# Interface mutations in a nanobody against major sperm protein

This site on the major sperm protein of Spiruromorpha nematodes mixes lysines and arginines with acidic, polar and aromatic residues. A binder must replace the water around the charges it covers while fitting against long, flexible side chains. All structures and binding outcomes here are computed predictions, not measurements.

Target sequence: MTESSAFSTTSSMLPGGIPRPIDHTPDENEFQMTLIPMTRIIFMDEDIGIKPVTTSVTIHNDTVLVQAFKVKCTSNKMFTIRPSYGIIAPNEKKSIKITFNWKDVPKDDLHFISFYHIRINENTCNMQPREIFEKYKPEGVKRILCQFKNASGQPIHQPDPKPNTEIA

Starting nanobody: EVKLVESGGGLVQPGGSLRLSCAASGFSSENNDMGWYRQTPGKQRDLVADIEDNGDIYYGDSVKGRFTISRDNTKNTVYLQMNSLKPEDTAVYYCAREEDGYYGIKKYWGQGTQVTVSS

Structure prediction before any mutation:
């Protein structure tokens, strides 16, 4: 692939003309499994910012190979991910639970959850997933932006230019 | 500037103990994925122990049961308690922090601290 695939992600702009984080960099390949949801991870609860709010992303390994996966967040003060590593067989689905637990609710589309995978082969089949990702470059990456809503589905954070106080 | 500072290395007899500390400063990210690595001359760095944001802990097979990783988030510090040390544990120990951002994964390294287990 020699084309501009690194810049072929969906809209590169947030409301107000702010560049959106791309779902993978020019050095990275597109995620090869199916993620549900694939565009936004929405934390929606009446008590967001007061109590923990958990949502899920499903990884469906619709490839023909066993895959190791890794999941990271932009802030481990705000998010907890379980499981953050694992193995997923062909046609298997895994639920990744992501809990938001922080007193200051951030702006939408600022934080993201990153998903990585590496195929399992004869060299890696006896390795723990954590070790695989230490030794080998991910074969696919997807970053999914987070949004925060009240129980009515409305944004918690009103459009407001105060990003540096709320990104903590 | 972002900075990782290891301390606690030194010379110890086989069977002895050491406690390593790594203080993180200058990071604006709240990502706490930190780990300990070690390197002997002529070899690649090996992952020794890692503590993830969700509290999950990894130990390399050669250190399981002897080493304990822990974290103090209020001080942005990770610790490695090393017990029952063996000559094979002799290495430079590095603290590392991994972040994922707009430009992909970045890993930050400390300067390293020497651990020598000498009979």
């Amino acid at each position: 692939m020699t084309e501009s695939s690194a810049f072929s992600t969906t809209s590169s702009m947030l409301p107000g003309g702010i560049p959106r984080p791309i779902d993978h960099t020019p050095d990275e390949n597109e995620f090869q499994m199916t993620l549900i949801p694939m565009t936004r991870i929405i934390f929606m609860d009446e008590d967001i910012g007061i109590k923990p709010v958990t949502t899920s992303v499903t990884i469906h390994n619709d490839t023909v190979l066993v895959q190791a996966f890794k999941v990271k967040c932009t802030s481990n003060k705000m998010f907890t991910i379980r499981p953050s590593y694992g193995i997923i067989a062909p046609n298997e689905k895994k639920s990744i639970k992501i809990t938001f637990n922080w007193k200051d609710v951030p702006k939408d589309d600022l934080h993201f959850i990153s998903f990585y995978h590496i195929r399992i082969n004869e060299n890696t089949c006896n390795m723990q997933p954590r070790e695989i990702f230490e030794k080998y470059k991910p074969e696919g990456v997807k970053r999914i932006l987070c949004q925060f809503k009240n129980a009515s589905g409305q944004p918690i954070h009103q459009p407001d230019p105060k990003p540096n106080t709320e990104i903590a | 500037e972002v900075k990782l500072v290891e301390s606690g290395g030194g010379l110890v007899q086989p069977g002895g103990s050491l406690r390593l500390s790594c203080a993180a400063s200058g990071f604006s990210s709240e990502n706490n994925d930190m780990g300990w690595y070690r390197q002997t001359p002529g070899k690649q760095r090996d992952l020794v122990a890692d503590i993830e944001d969700n509290g999950d802990i990894y130990y390399g097979d050669s250190v399981k049961g002897r080493f304990t990783i822990s974290r103090d988030n209020t001080k942005n510090t990770v610790y490695l308690q090393m017990n029952s040390l063996k000559p094979e544990d002799t290495a430079v120990y590095y603290c590392a922090r991994e972040e994922d951002g707009y430009y992909g994964i970045k890993k930050y390294w400390g300067q390293g601290t020497q651990v020598t287990v000498s009979s």

Numbering is sequential along each chain and follows no antibody scheme. Target residues are labelled as such, and all others belong to the nanobody. Each variant is compared with its parent, the best design so far.

## D33N and D50W

D33 in CDR1 forms a salt bridge with target K72, and D50 in CDR2 forms one with target R130. For the D33N/D50W variant, predicted binding deteriorates sharply, and the parent stays. No reliable pose emerges. Lost charge pairing or the bulk of tryptophan could be responsible, but the two mutations cannot be separated.

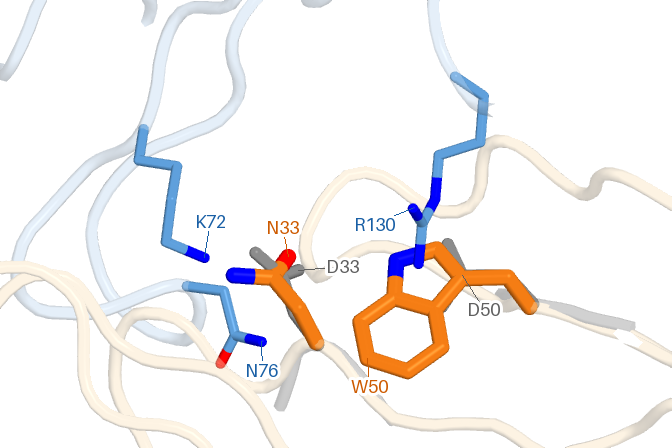
D33N and D50W laid onto the parent's pose near target K72, N76 and R130, with old side chains gray, new ones orange and target residues blue. Dashes in these pictures mark polar contacts in a single prediction; only those that persist from model to model count as bonds in the text.

## N31Y and D53S

N31 in CDR1 grazes target residues C73 to N76, while D53 in CDR2 rests against target N76. Taken together, N31Y and D53S appear to favor binding in the prediction, and both are carried forward. The pose shifts: S53 hydrogen-bonds to target N76, Y31 brushes the same residue, and the Y59 backbone bonds to target Q128. These bonds may explain the gain, though neither mutation is isolated.

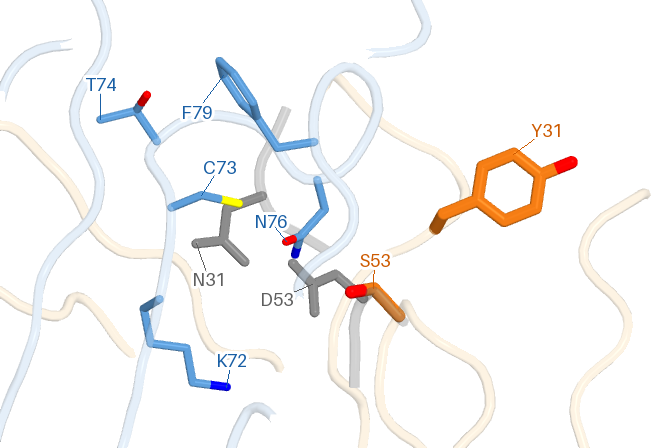
N31Y and D53S with target K72, C73, T74, N76 and F79.

## Y58D

Y58 in CDR2 lies against target R130. In the modelled complex, Y58D is a strongly affinity-reducing change and is dropped. D58 keeps the contact and adds a salt bridge to target R130, but the pose moves and Y59 loses its bond to target Q128. A charge pair seems a poor substitute for the aromatic ring.

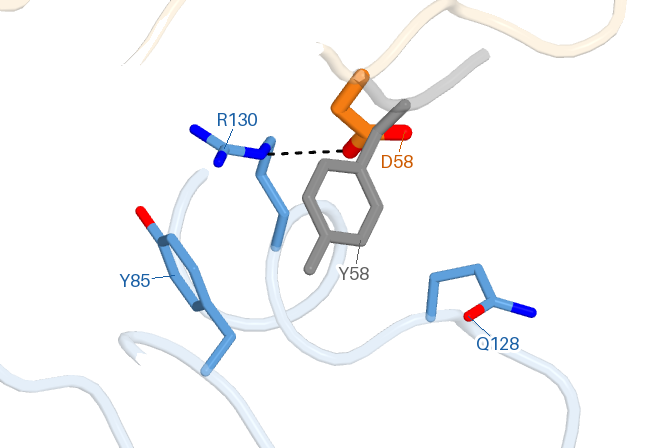
Y58D with target Y85, Q128 and R130.

## N54D

N54 in CDR2 hydrogen-bonds to the backbone of target I81 and, through its own backbone, to target R82. Predicted binding strength for N54D is far lower than for the parent, which is retained. In a shifted pose, D54 still holds target R82 but loses the bond to target I81. The likely cause is that an amide can donate a hydrogen bond and a carboxylate cannot.

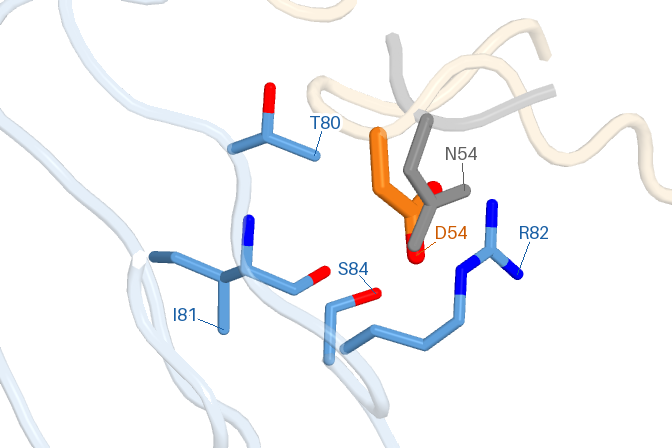
N54D with target T80, I81, R82 and S84.

## E52D

E52 in CDR2 forms salt bridges with target K72 and R130 and touches target Y85. Judged against the parent, the E52D variant's predicted hold is looser, so it is set aside. The pose shifts, and D52 keeps target R130 and bonds to target S84 but leaves the other partners. Aspartate, one methylene shorter, probably cannot span both basic residues.

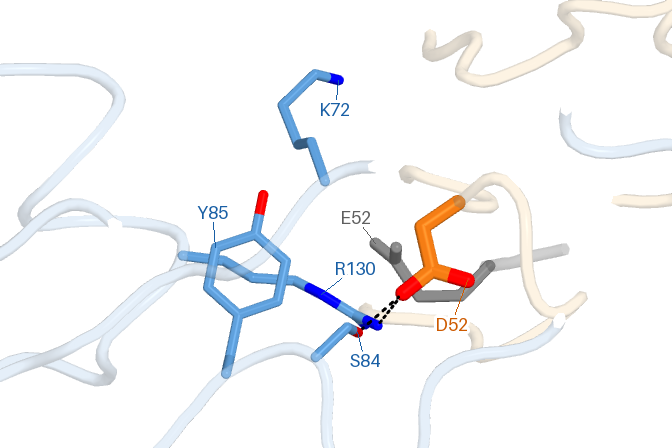
E52D with target K72, S84, Y85 and R130.

## E52R and Y58G

E52R reverses the charge facing target K72 and R130, and Y58G removes the ring beside that arginine. For this variant, computed binding deteriorates greatly, and the parent stands. There is no dependable pose to inspect, although charge repulsion and lost packing are both plausible causes.

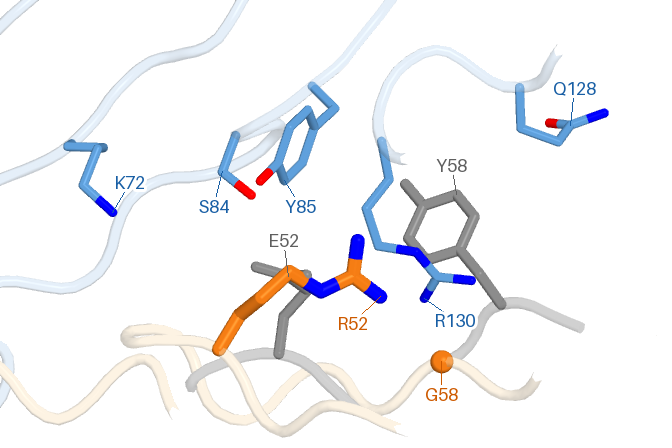
E52R and Y58G with target K72, S84, Y85, Q128 and R130.

## S29V

S29 in CDR1 sits against target K77. Taken on its own, S29V is predicted to favor binding strongly, and it joins the parent. V29 makes no lasting target contact, but the pose shifts so that framework D61 hydrogen-bonds to target Q128 and E98 in CDR3 trades its salt bridge from target K72 to target R130. The effect may be indirect, perhaps through the shape of CDR1.

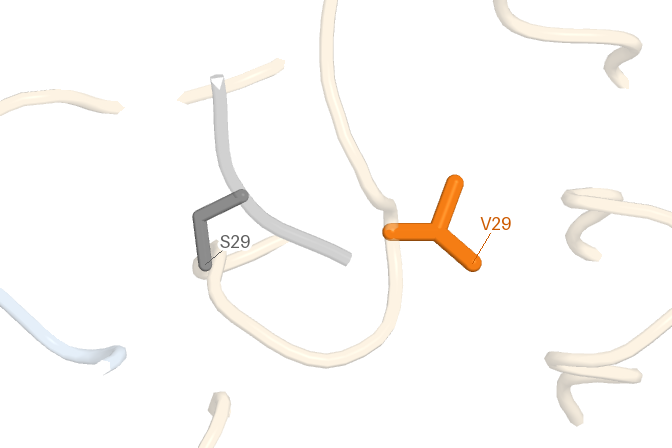
S29V with the old binder laid onto the new pose and no target residue close enough to draw.

## Y102P

Y102 in CDR3 contacts target F112. In the modelled complex, Y102P is a roughly affinity-neutral change and is not adopted. As the pose adjusts, P102 keeps that contact and gains a backbone hydrogen bond to target R143. The tyrosine ring therefore seems replaceable.

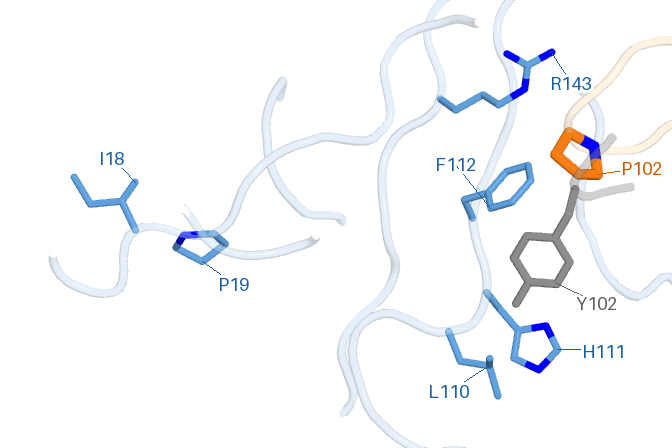
Y102P with target I18, P19, L110, H111, F112 and R143.

## Y31L and E52D

Y31 now lies along target N76 and K77, with a backbone bond to the former, and E52 bridges target K72 and R130. Computed binding strength for Y31L/E52D is much lower than for the parent, which remains. L31 preserves the tyrosine's contacts, whereas D52 loses target K72. This suggests the shorter acid contributes, but a cost from leucine is not excluded.

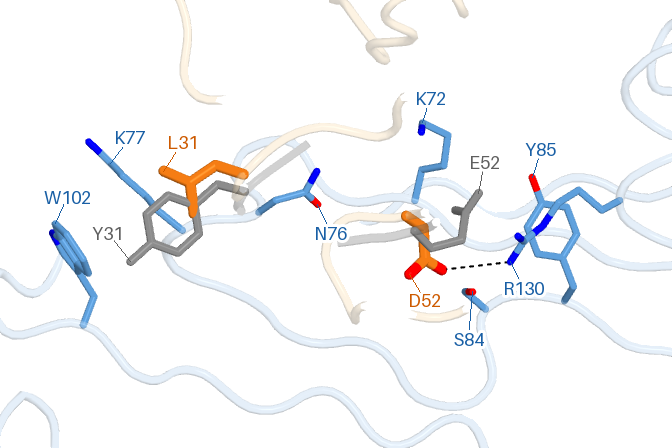
Y31L and E52D with target K72, N76, K77 and R130.

## Y58R

Y58 in this parent spreads across target Q128, R130 and E131. The Y58R variant's predicted hold on the target is much looser, and it is discarded. R58 touches only target R130, bringing two positive charges together. Repulsion probably contributes, but since aspartate also fares badly here, loss of the ring is the likelier common cause.

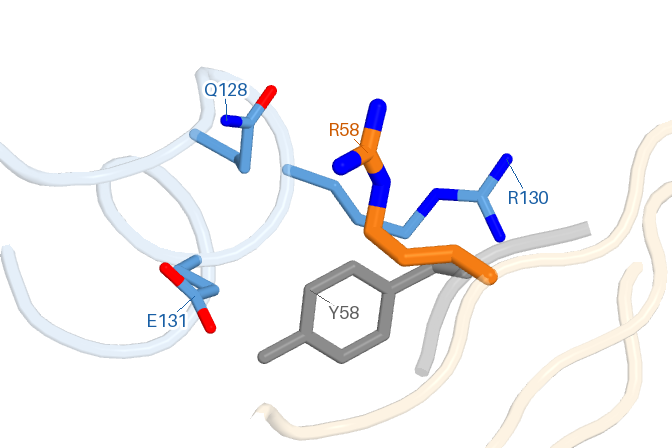
Y58R with target Q128, R130 and E131.

## Y31G

Y31G removes the side chain that covers target N76 and K77. For this variant, predicted binding deteriorates, and tyrosine stays. G31 only skims both residues and lacks the backbone bond to target N76. A sizeable side chain probably supplies contact area and steadies the loop.

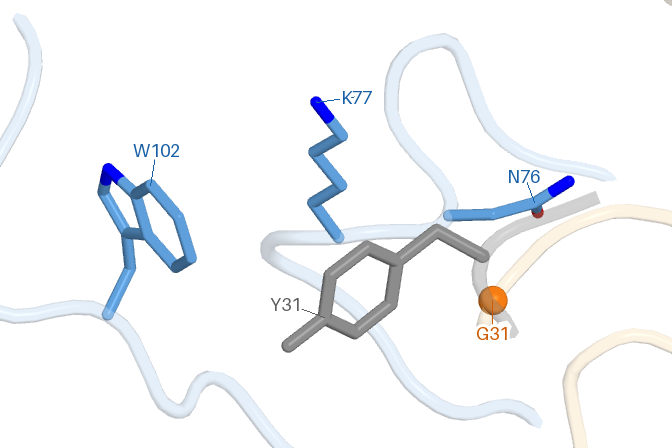
Y31G with target N76, K77 and W102.

## E52D and D56W

E52 pairs with target K72 and R130, and D56, also in CDR2, pairs with target R82. Together, E52D and D56W appear to disfavor modelled binding strongly, and neither is kept. D52 merely brushes target S84, while W56 leans on target R82 with no charge to offer. Losing salt bridges at both positions is a plausible explanation.

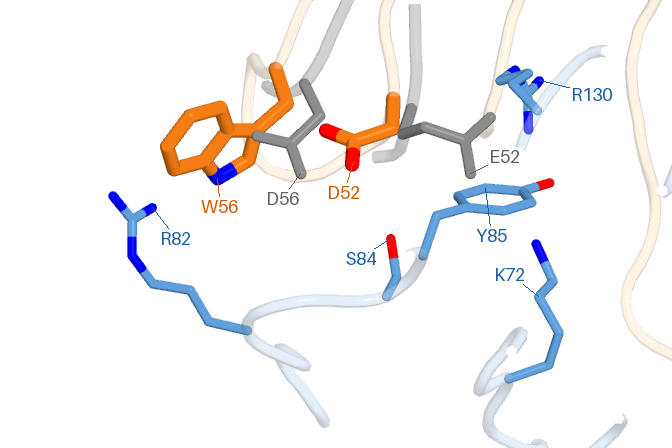
E52D and D56W with target K72, R82, S84, Y85 and R130.

## Y31F and D100A

Y31 contacts target N76 and K77, while D100 in CDR3 touches target K72 and hydrogen-bonds to target Y116. In the computed complex, Y31F/D100A is about affinity-neutral, leaving the parent in place. F31 reproduces the tyrosine's contacts, and A100 only grazes target C73 and T74. Both the hydroxyl and the carboxylate seem dispensable, unless opposing effects cancel.

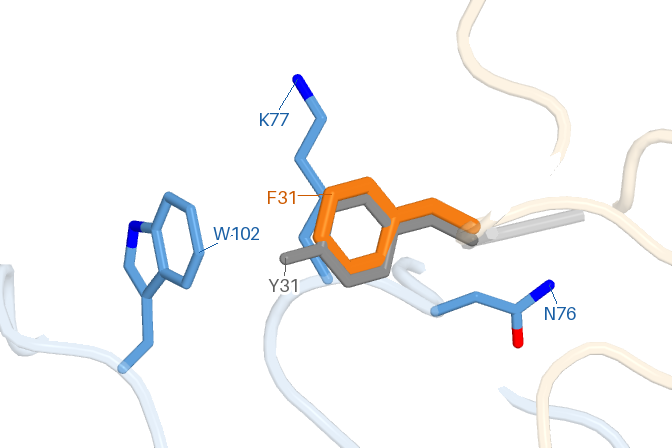
Y31F with target N76, K77 and W102.

## Y58S and K107V

Y58 covers target Q128, R130 and E131, and K107 in CDR3 forms a salt bridge with target E134. Expected binding strength for Y58S/K107V falls far below the parent's, so the pair is dropped. No trustworthy pose results. The decline fits the other replacements of Y58, although removing the lysine may add to it.

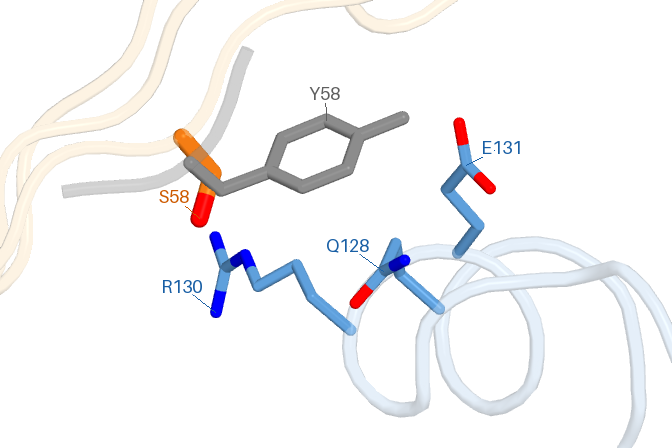
Y58S with target Q128, R130 and E131.

## G101V and Y102W

In CDR3, G101 scarcely reaches target F112, and Y102 rests on it. Judged against the parent, the G101V/Y102W variant's predicted hold is neither clearly firmer nor looser, and the parent is kept. V101 has no stable contact, while W102 meets target F7, P21 and F112 and bonds through its backbone to target R143. The broader contact brings no evident net benefit.

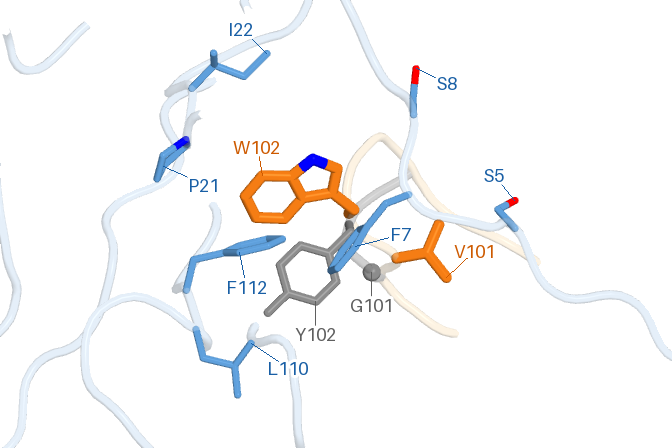
G101V and Y102W with target F7, P21, L110 and F112.

## D100A and I105N

D100 touches target K72 and bonds to target Y116, which I105 in CDR3 also contacts. For the D100A/I105N variant, predicted binding improves, and both mutations are retained. A100 lightly touches target C73 to N76, N105 grazes target K72, and Y102 gains contact with target T74. Other interactions disappear, including the salt bridge from E98 to target R130, so the contacts do not explain the gain. Neither mutation is tested alone.

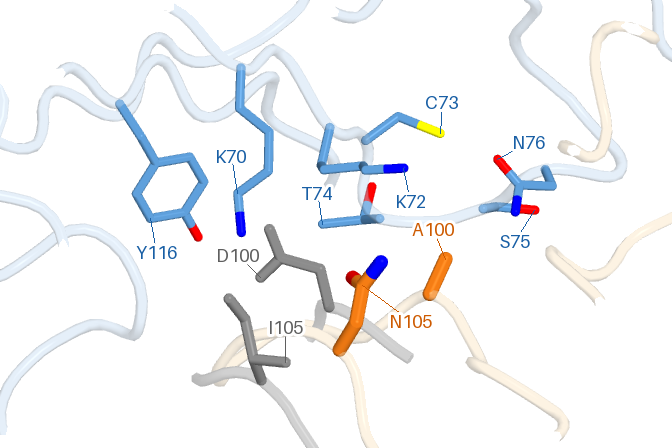
D100A and I105N with target K70, K72, T74, N76 and Y116.

## The design carrying S29V, N31Y, D53S, D100A and I105N

The best design overall has a confidently modelled interface and is predicted to bind far better than the starting nanobody.

Final sequence: EVKLVESGGGLVQPGGSLRLSCAASGFSVEYNDMGWYRQTPGKQRDLVADIESNGDIYYGDSVKGRFTISRDNTKNTVYLQMNSLKPEDTAVYYCAREEAGYYGNKKYWGQGTQVTVSS

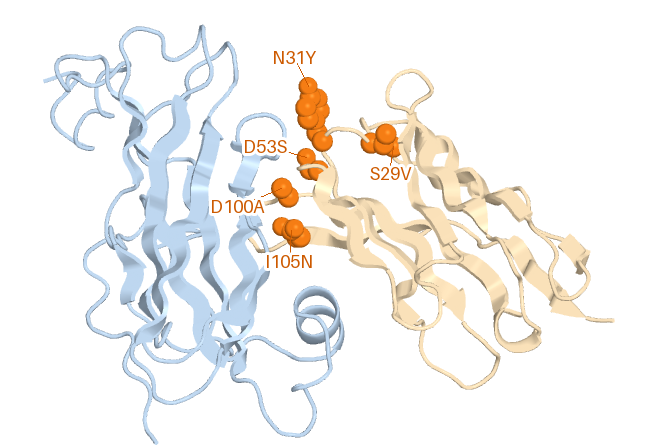
The final complex, with the target pale blue, the nanobody pale orange and side chains that differ from the start as orange spheres.

## What the predictions favor

The predictions favor an interface anchored by CDR2. Position 52 suits a glutamate long enough to reach both target K72 and R130. Position 54 suits an amide that bonds to the backbone of target I81, and position 58 a tyrosine lying across target Q128, R130 and E131. D33, D50 and K107 add salt bridges to target K72, R130 and E134, respectively, although their individual contributions are untested. Framework Y37, L47 and D61 also contact the region around target R130.

In CDR1, the predictions favor valine at 29 and a large side chain at 31, with tyrosine or phenylalanine fitting against target N76 and K77. CDR3 positions 100 to 102 appear more tolerant, and alanine at 100 is favored in combination with asparagine at 105.

The changes to avoid are shortening E52, placing an acid at 54, reducing position 31 to glycine and replacing the ring at 58, even with a complementary charge. Variants that strip acids from beside target K72, R82 or R130 through mutations at 33, 50, 52 or 56 also fare poorly in the combinations tried. On this charged surface, predicted binding seems to depend on reach and shape as well as charge.